Reading a minibinder interface on a pyridoxamine 5'-phosphate oxidase domain protein

A loop tyrosine is the most distinctive residue of this site, with side chains from two binder helices gathered around it. It belongs to a pyridoxamine 5'-phosphate oxidase N-terminal domain-containing protein from Actinomycetota.

The target sequence, possibly a single domain: MSETPSTLSPHPFDVDTFLARPLVARVATTNASGAPTVRPVWFLWEEGVLWWITGEYAVMAQHLERDPRTAVVIDTCDLRRQEYLQVIMRGRAEVVPFDPALATRKLRRYLGEDESTWHPDFRHYADDARLVRLVPERTVVKDLSKALP

The starting 94-residue minibinder: GGSLAFYLFDPYFAIRRSIKQAAESLMKEADPEERRMLREFVAGKNARYRKALTKEIRAVRDENGDDGDDDSLSSEALQEALRRAIRELKRRER

A model of the two together, with the target as the first chain:
């Protein structure tokens, strides 16, 4: 259980609690011609590190090998609940040795704790899976919920 | 069915499914050696096969123009990459 004293926090909301939700990260990378590209990924946020999984054959792995610079936005825009929260990160992402336990923790965030309920074709990562690690070098946190009239 | 839609937000599973489908299409006309090789690509356990397929997927993406917005390749493009990888691996084994 975390305490979130708003007057002592450098952020307008508890980032760790927000990033524990099953949200979608939009990850920007640089392609071979130097142009920006962006795609959605499922992610895991643990101990100040953002993790996601791509594949040996995915274009993102190719982009990161050439240029590790990465920007990420994770946000909500919920008009019914008046919730407009943003976490924006910049840094360098790297492909690191695959960690099956970490990958399983990520999937549980989205698919639930009971792995027997997951579709059998999507329970396991093979040897062509690639783990991406981003330690943010810059983070911007915004709560736009109170900016509305 | 909605559970498969969730997996499509994981680009690893999306491209793996596409490779499996392309390999299955090629298996319909493949001889026994090529069927074995195609099963190796689908299993993803053999590092030499992964390296060969990675090279050919990148080559086909480059030939088709890399827009970087989507990991998708058409079934035909993936089949071509698989055919090239099979030819390369057969050449090395001679």
């Amino acid at each position: 259980m975390s305490e979130t004293p708003s007057t002592l926090s450098p952020h307008p909301f508890d980032v760790d609690t927000f990033l524990a939700r099953p949200l979608v990260a939009r990850v920007a990378t640089t392609n071979a011609s130097g142009a920006p590209t962006v795609r959605p990924v499922w992610f895991l946020w643990e101990e100040g590190v953002l993790w996601w999984i791509t594949g040996e054959y995915a274009v993102m792995a190719q982009h990161l090998e050439r240029d590790p610079r990465t920007a990420v936005v994770i946000d909500t825009c919920d008009l019914r609940r008046q919730e407009y929260l943003q976490v924006i990160m910049r840094g360098r992402a790297e492909v690191v040795p695959f960690d099956p336990a970490l990958a399983t923790r990520k999937l549980r965030r989205y698919l639930g704790e009971d792995e027997s309920t997951w579709h059998p074709d999507f329970r396991h990562y093979a040897d062509d899976a690639r783990l991406v690690r981003l330690v943010p070098e810059r983070t911007v946190v915004k709560d736009l919920s109170k900016a509305l009239p | 069915g909605g559970s498969l839609a969730f997996y499509l937000f994981d680009p690893y599973f999306a491209i793996r499914r596409s490779i499996k489908q392309a390999a299955e299409s090629l298996m319909k006309e493949a001889d026994p050696e090529e069927r074995r090789m195609l099963r190796e690509f689908v299993a993803g356990k053999n590092a030499r096969y992964r390296k060969a397929l990675t090279k050919e997927i990148r080559a086909v993406r480059d030939e088709n123009g890399d827009d970087g917005d989507d990991d998708s390749l058409s079934s035909e493009a993936l089949q071509e990459a698989l055919r090239r990888a099979i030819r390369e691996l057969k050449r090395r084994e001679r």

That tyrosine is target Y57, surrounded by binder I15 and I19 from helix 2 and L53, T54 and I57 from helix 4. Binder helix 1 lies against target W42 and F122, and an acidic binder loop reaches target R39. All structures and binding effects here, however plausible, are predicted rather than measured. Each step is compared with the parent, meaning the best design so far.

Step 1. K51Y replaces a helix 4 lysine that has no consistent target contact. The prediction is essentially unchanged. The tyrosine only grazes target E56, probably too lightly to matter, and the parent stays.

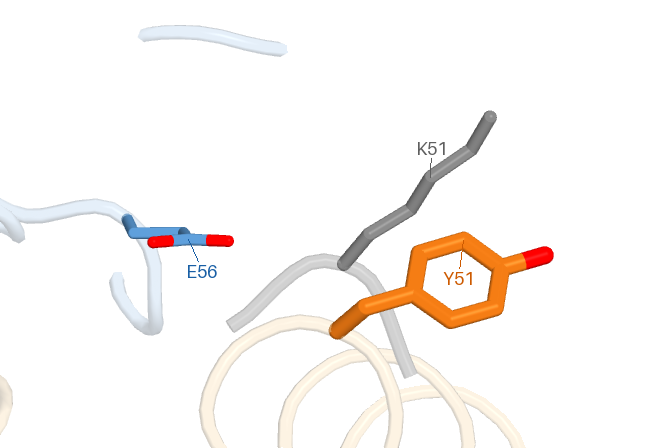
Binder K51Y near target E56, with the old side chain in gray, the new one in orange and the target in blue. In every panel, a dashed line is a polar contact in that particular model; the text counts only contacts that most of the models share.

Step 2. L4A trims a helix 1 leucine that rests on target H119 and F122. It comes out level with the parent and is not kept. Alanine reaches neither ring, which suggests that the leucine's contacts contribute little.

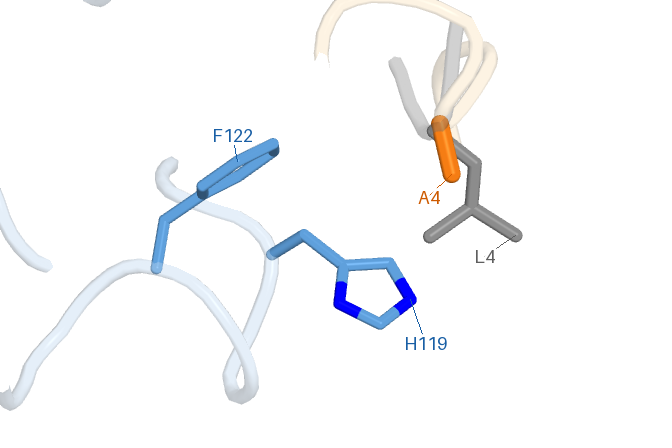
Binder L4A beside target H119 and F122.

Step 3. I57V shortens a helix 4 isoleucine lying against target Y57. The calculation has no real preference, so isoleucine stays. Valine only brushes the ring, but a new hydrogen bond from binder R61 to target Q62 may compensate.

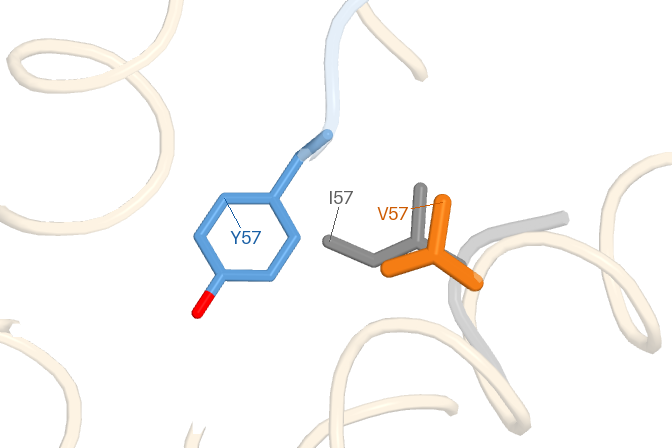
Binder I57V beside target Y57.

Step 4. G44R, D66H and D71W change three loop positions. Binder G44 skims target D127 and D128, D66 has no regular partner, and D71 forms a salt bridge with target R39 while contacting A58 and V59. The set ties with the parent in the prediction and is dropped. Binder R44 pairs with target D128 as binder R16 loses that bridge, while H66 and W71 make only glancing contact. Gains and losses may cancel.

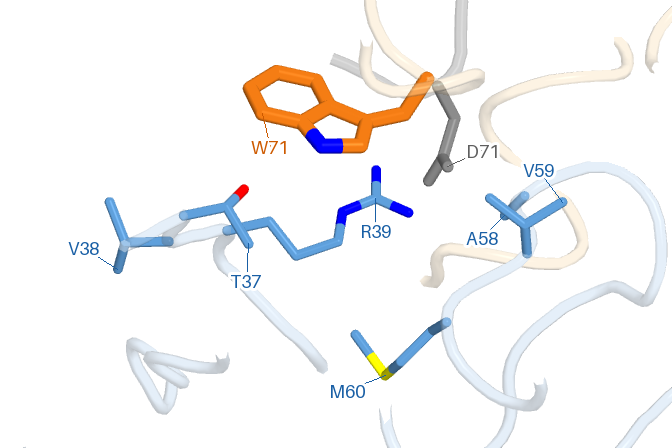
Binder D71W among target V38, R39, A58 and V59.

Step 5. L4I moves the branch point of the helix 1 side chain touching target H119 and F122. This comes out ahead in the prediction and becomes the parent. Isoleucine keeps only F122, while binder F6, L8 and D10 gain contacts with target Y110, F122 and W42, respectively. Since alanine made no difference, the benefit may lie in how the neighboring residues settle.

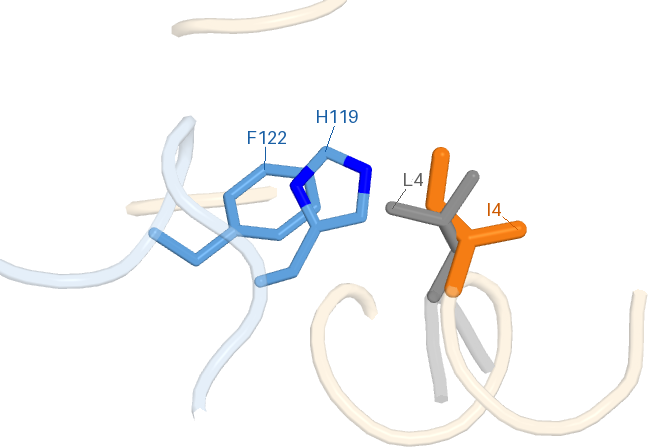
Binder L4I with target H119 and F122.

Step 6. L53D puts an acid in place of a helix 4 leucine that leans on target Y57. The calculation disfavors it. Aspartate still touches the tyrosine and adds a hydrogen bond, but that probably does not repay the cost of stripping water from a charge in a hydrophobic cluster.

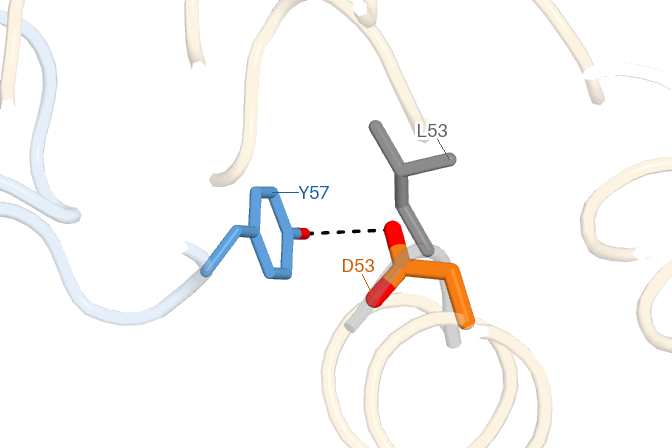
Binder L53D next to target Y57.

Step 7. Y7F removes the hydroxyl from a helix 1 tyrosine that contacts target L111, W118, H119 and F122 and hydrogen-bonds to the H119 backbone. The mutation is favored by the calculation and carried forward. Phenylalanine stays against H119 and F122, and binder F9 gains a backbone-to-backbone hydrogen bond with target W42. Releasing the hydroxyl's tether may let the helix sit better, even though some contacts gained in step 5 disappear.

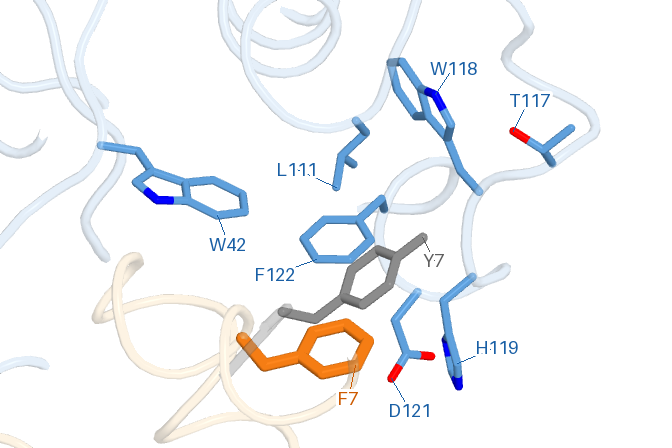
Binder Y7F among target W42, L111, W118, H119 and F122.

Step 8. G44M adds a side chain to the loop glycine, whose backbone now hydrogen-bonds to that of target D127. The variant falls far behind in the prediction. Methionine reaches target Y57 and D128, but the backbone bond is gone, as are bonds from the binder's acidic loop to target N31, R39 and V59. In this parent, the close backbone approach may leave little room for a side chain.

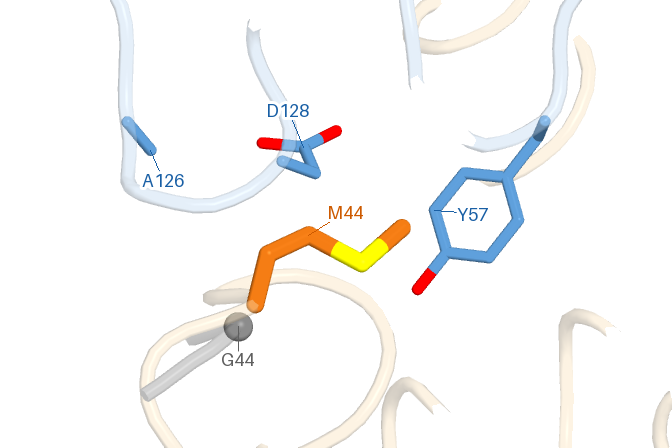
Binder G44M with target Y57, A126 and D128.

Step 9. I15T makes a helix 2 residue bordering target Y57 smaller and more polar. It is strongly disfavored by the calculation. Threonine still touches the ring, so the contacts alone hardly explain the size of the drop. Less nonpolar surface and a poorly satisfied hydroxyl are plausible causes.

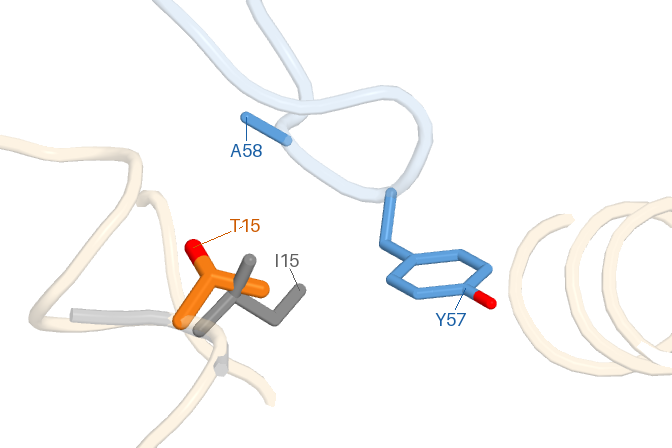
Binder I15T beside target Y57 and A58.

Step 10. I15Q swaps the same isoleucine against target Y57 for a longer amide. The design comes out behind in the prediction. Glutamine contacts target G55 and Y57 and hydrogen-bonds to the backbone of Y57 and A58. Those bonds may soften the penalty relative to threonine, but the position seems to prefer isoleucine's hydrophobic bulk.

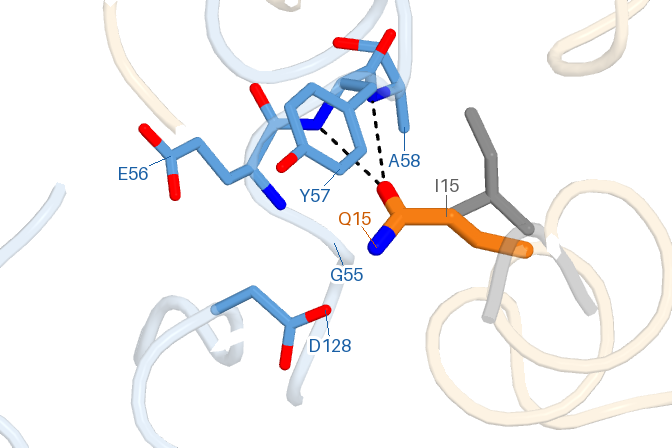
Binder I15Q with target G55, Y57 and A58.

Step 11. Y12F, D67Y and D70S come together. Binder Y12, in helix 2, nestles among target I53, T54, Y125, D128 and A129 and hydrogen-bonds to the A126 backbone. In the binder's loop, the D67 backbone bonds to target N31, and D70 skims target R39 and V59. The calculation disfavors the combination. F12 fills much the same pocket without the hydrogen bond, while Y67 and S70 make only faint contact. The missing hydroxyl may matter, but so may the loosened loop.

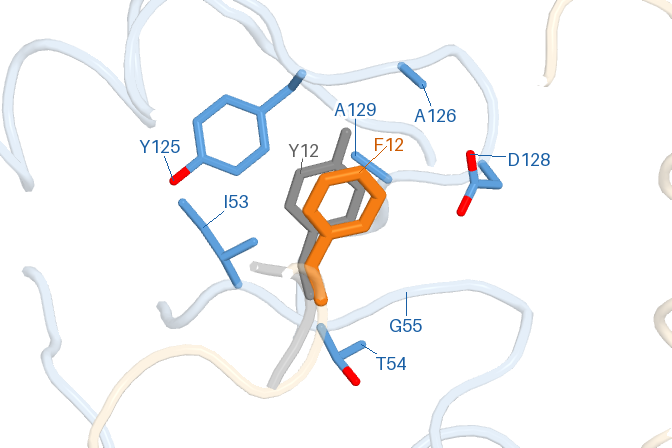
Binder Y12F among target I53, T54, Y125, A126 and D128.

Step 12. R58I, R61I and D67T remove three charges. In helix 4, R58 touches target Q62 and pairs with E65, while R61 bonds to the target Y57 backbone and rests on V59. Loop residue D67 bonds to target N31. The parent stays ahead in the prediction. I58 retains the Q62 contact, but I61 and T67 hardly reach the target. The lost polar links are a likely cause, though no single mutation can be blamed.

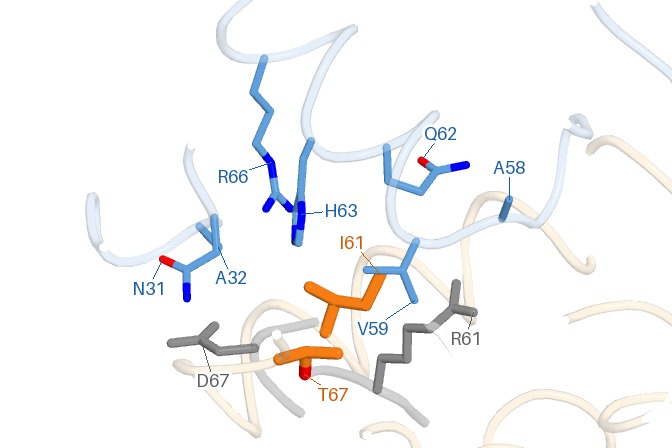
Binder D67T and R61I near target N31, V59, Q62 and H63.

Step 13. G44Y places a ring on the loop glycine that bonds to the target D127 backbone. This is disfavored by the calculation. Tyrosine lies against target D128 and hydrogen-bonds to it, yet the backbone link disappears, as with methionine. Side-chain contact seems a poor substitute here.

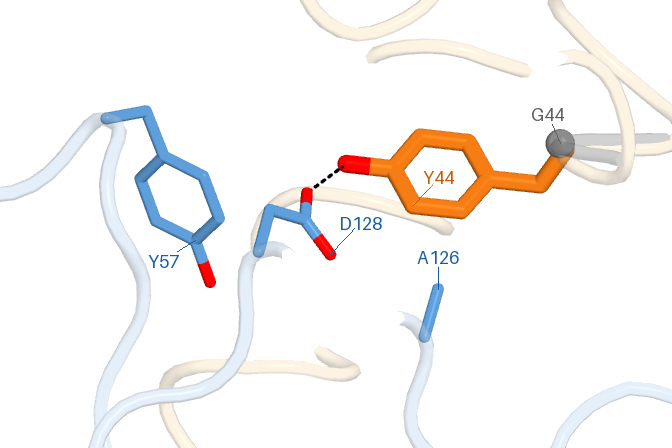
Binder G44Y near target Y57, A126 and D128, with the old binder overlaid on the new pose.

Step 14. F9L, N46S and R50Q span the interface. F9 in helix 1 contacts target V24, P40 and W42, and loop residue N46 brushes target D127. R50 in helix 4 forms a salt bridge with target E56 and lies along Y57 and D128, near the like-charged R130. Together they come out behind in the prediction. L9 only grazes W42 and lacks the backbone bond, S46 loses contact, and Q50 trades the bridge for a hydrogen bond to D128. The losses at either 9 or 50 could account for it.

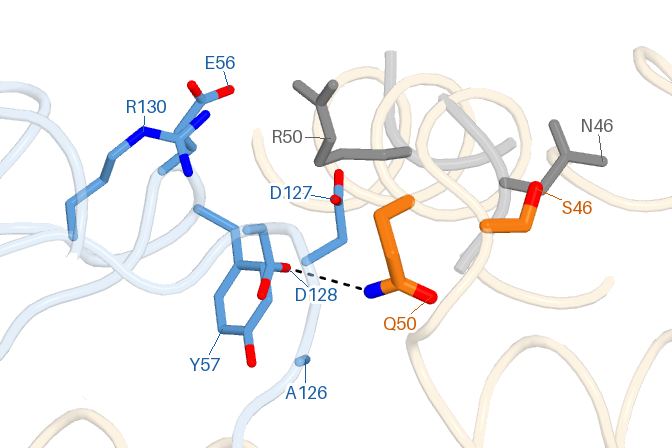
Binder R50Q and N46S with target E56, Y57, D127, D128 and R130.

Step 15. K45N replaces a loop lysine that pairs with target D127 and bonds to the Y125 backbone. The prediction hardly moves, and lysine stays. Asparagine just skims D127, so the lysine's interactions may be worth little, as is common for solvent-exposed charges.

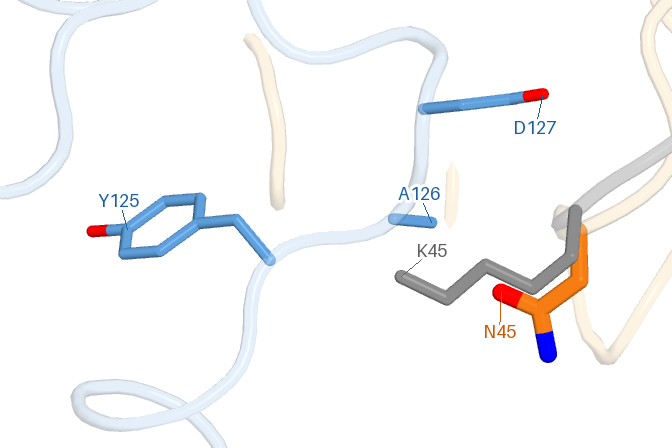
Binder K45N beside target Y125, A126 and D127.

Step 16. R50W exchanges the helix 4 arginine, which bridges to target E56 and touches Y57 and D128, for a large aromatic. The calculation favors the parent. Tryptophan covers those residues and D127, but the salt bridge goes, along with the hydrogen bond from binder T54 to target E56. This acidic patch probably suits a positive charge despite nearby target R130.

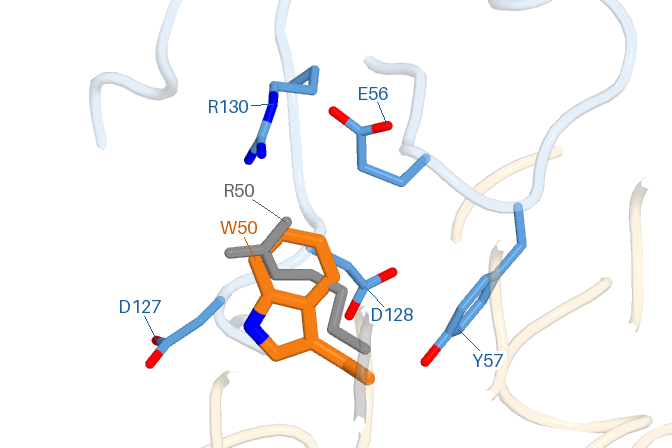
Binder R50W among target E56, Y57, D127, D128 and R130.

Step 17. I15V, R17N and R50Y alter the isoleucine on target Y57, a helix 2 arginine with no regular partner, and the arginine paired with target E56. The result is far behind in the prediction. V15 still touches Y57, N17 stays out of contact, and Y50 covers the acidic patch without a salt bridge. Lost charge at 50 and reduced bulk at 15 may add up, but their shares cannot be separated.

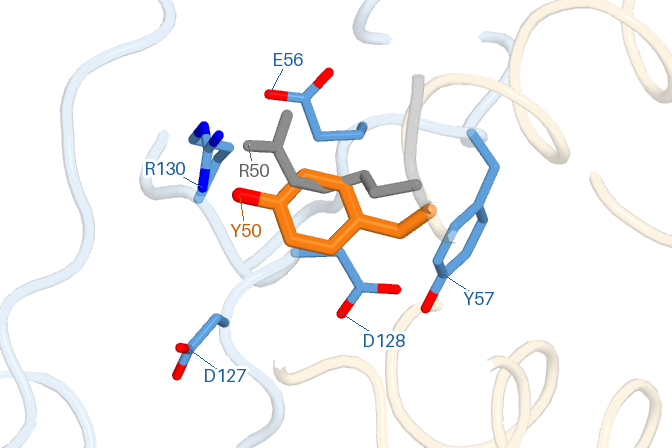
Binder R50Y with target E56, Y57, D127, D128 and R130.

Step 18. R48E in helix 4 accompanies D70S and S72V in the acidic loop. R48 and S72 have no lasting target contact, and D70 only brushes target R39 and V59. The set comes out ahead in the prediction and is kept. The S70 backbone bonds to R39, V72 joins the cluster around target Y57, and E48 remains out of contact. Extra hydrophobic cover on Y57 is an attractive explanation, but no mutation is isolated, and D70S also appears in the disfavored step 11.

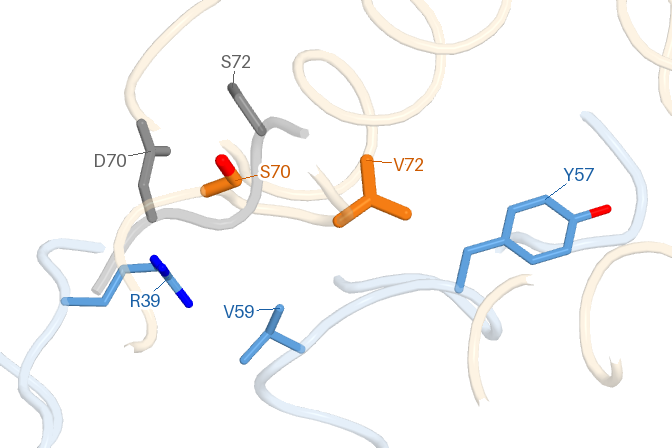
Binder D70S and S72V near target R39, Y57 and V59.

The best design overall carries L4I, Y7F, R48E, D70S and S72V. It comes out far ahead of the start in the prediction, with a confidently modelled interface.

Its sequence: GGSIAFFLFDPYFAIRRSIKQAAESLMKEADPEERRMLREFVAGKNAEYRKALTKEIRAVRDENGDDGDSDVLSSEALQEALRRAIRELKRRER

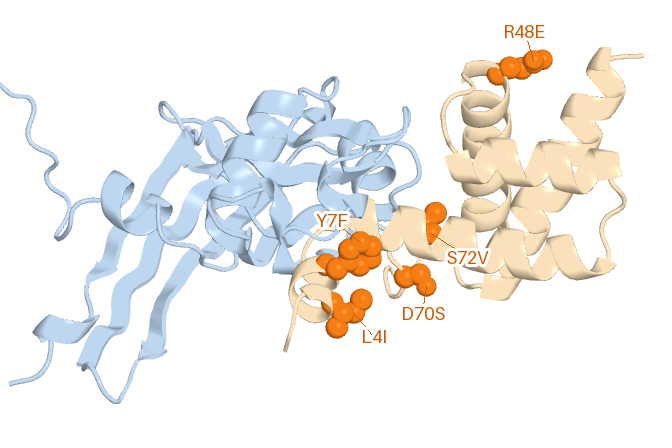
The final complex, with the target in pale blue, the binder in pale orange and side chains that differ from the start as orange spheres.

For this target, the predictions favor a hydrophobic collar around Y57, built from binder I15, I19, L53, I57 and V72. Valine is tolerated at binder position 57, whereas polar replacements at 15 and an acid at 53 are disfavored. Toward target W42 and F122, the preferred binder presents phenylalanines at 6, 7, 9 and 13, with isoleucine at 4 probably helping indirectly. Binder Y12 fills the pocket by target Y125 and A129, although the evidence for keeping it and F9 comes only from combined mutations.

Around that core, the predictions favor complementary charges: binder R50 against target E56 and, less certainly, binder R58 against target E65, with binder R61 bonding to the target backbone. Binder position 44 is best left as glycine once its backbone meets target D127. What to avoid is bulk at that close approach, polar side chains at 15 or 53, and a neutral residue at 50, even when the replacement offers a new hydrogen bond.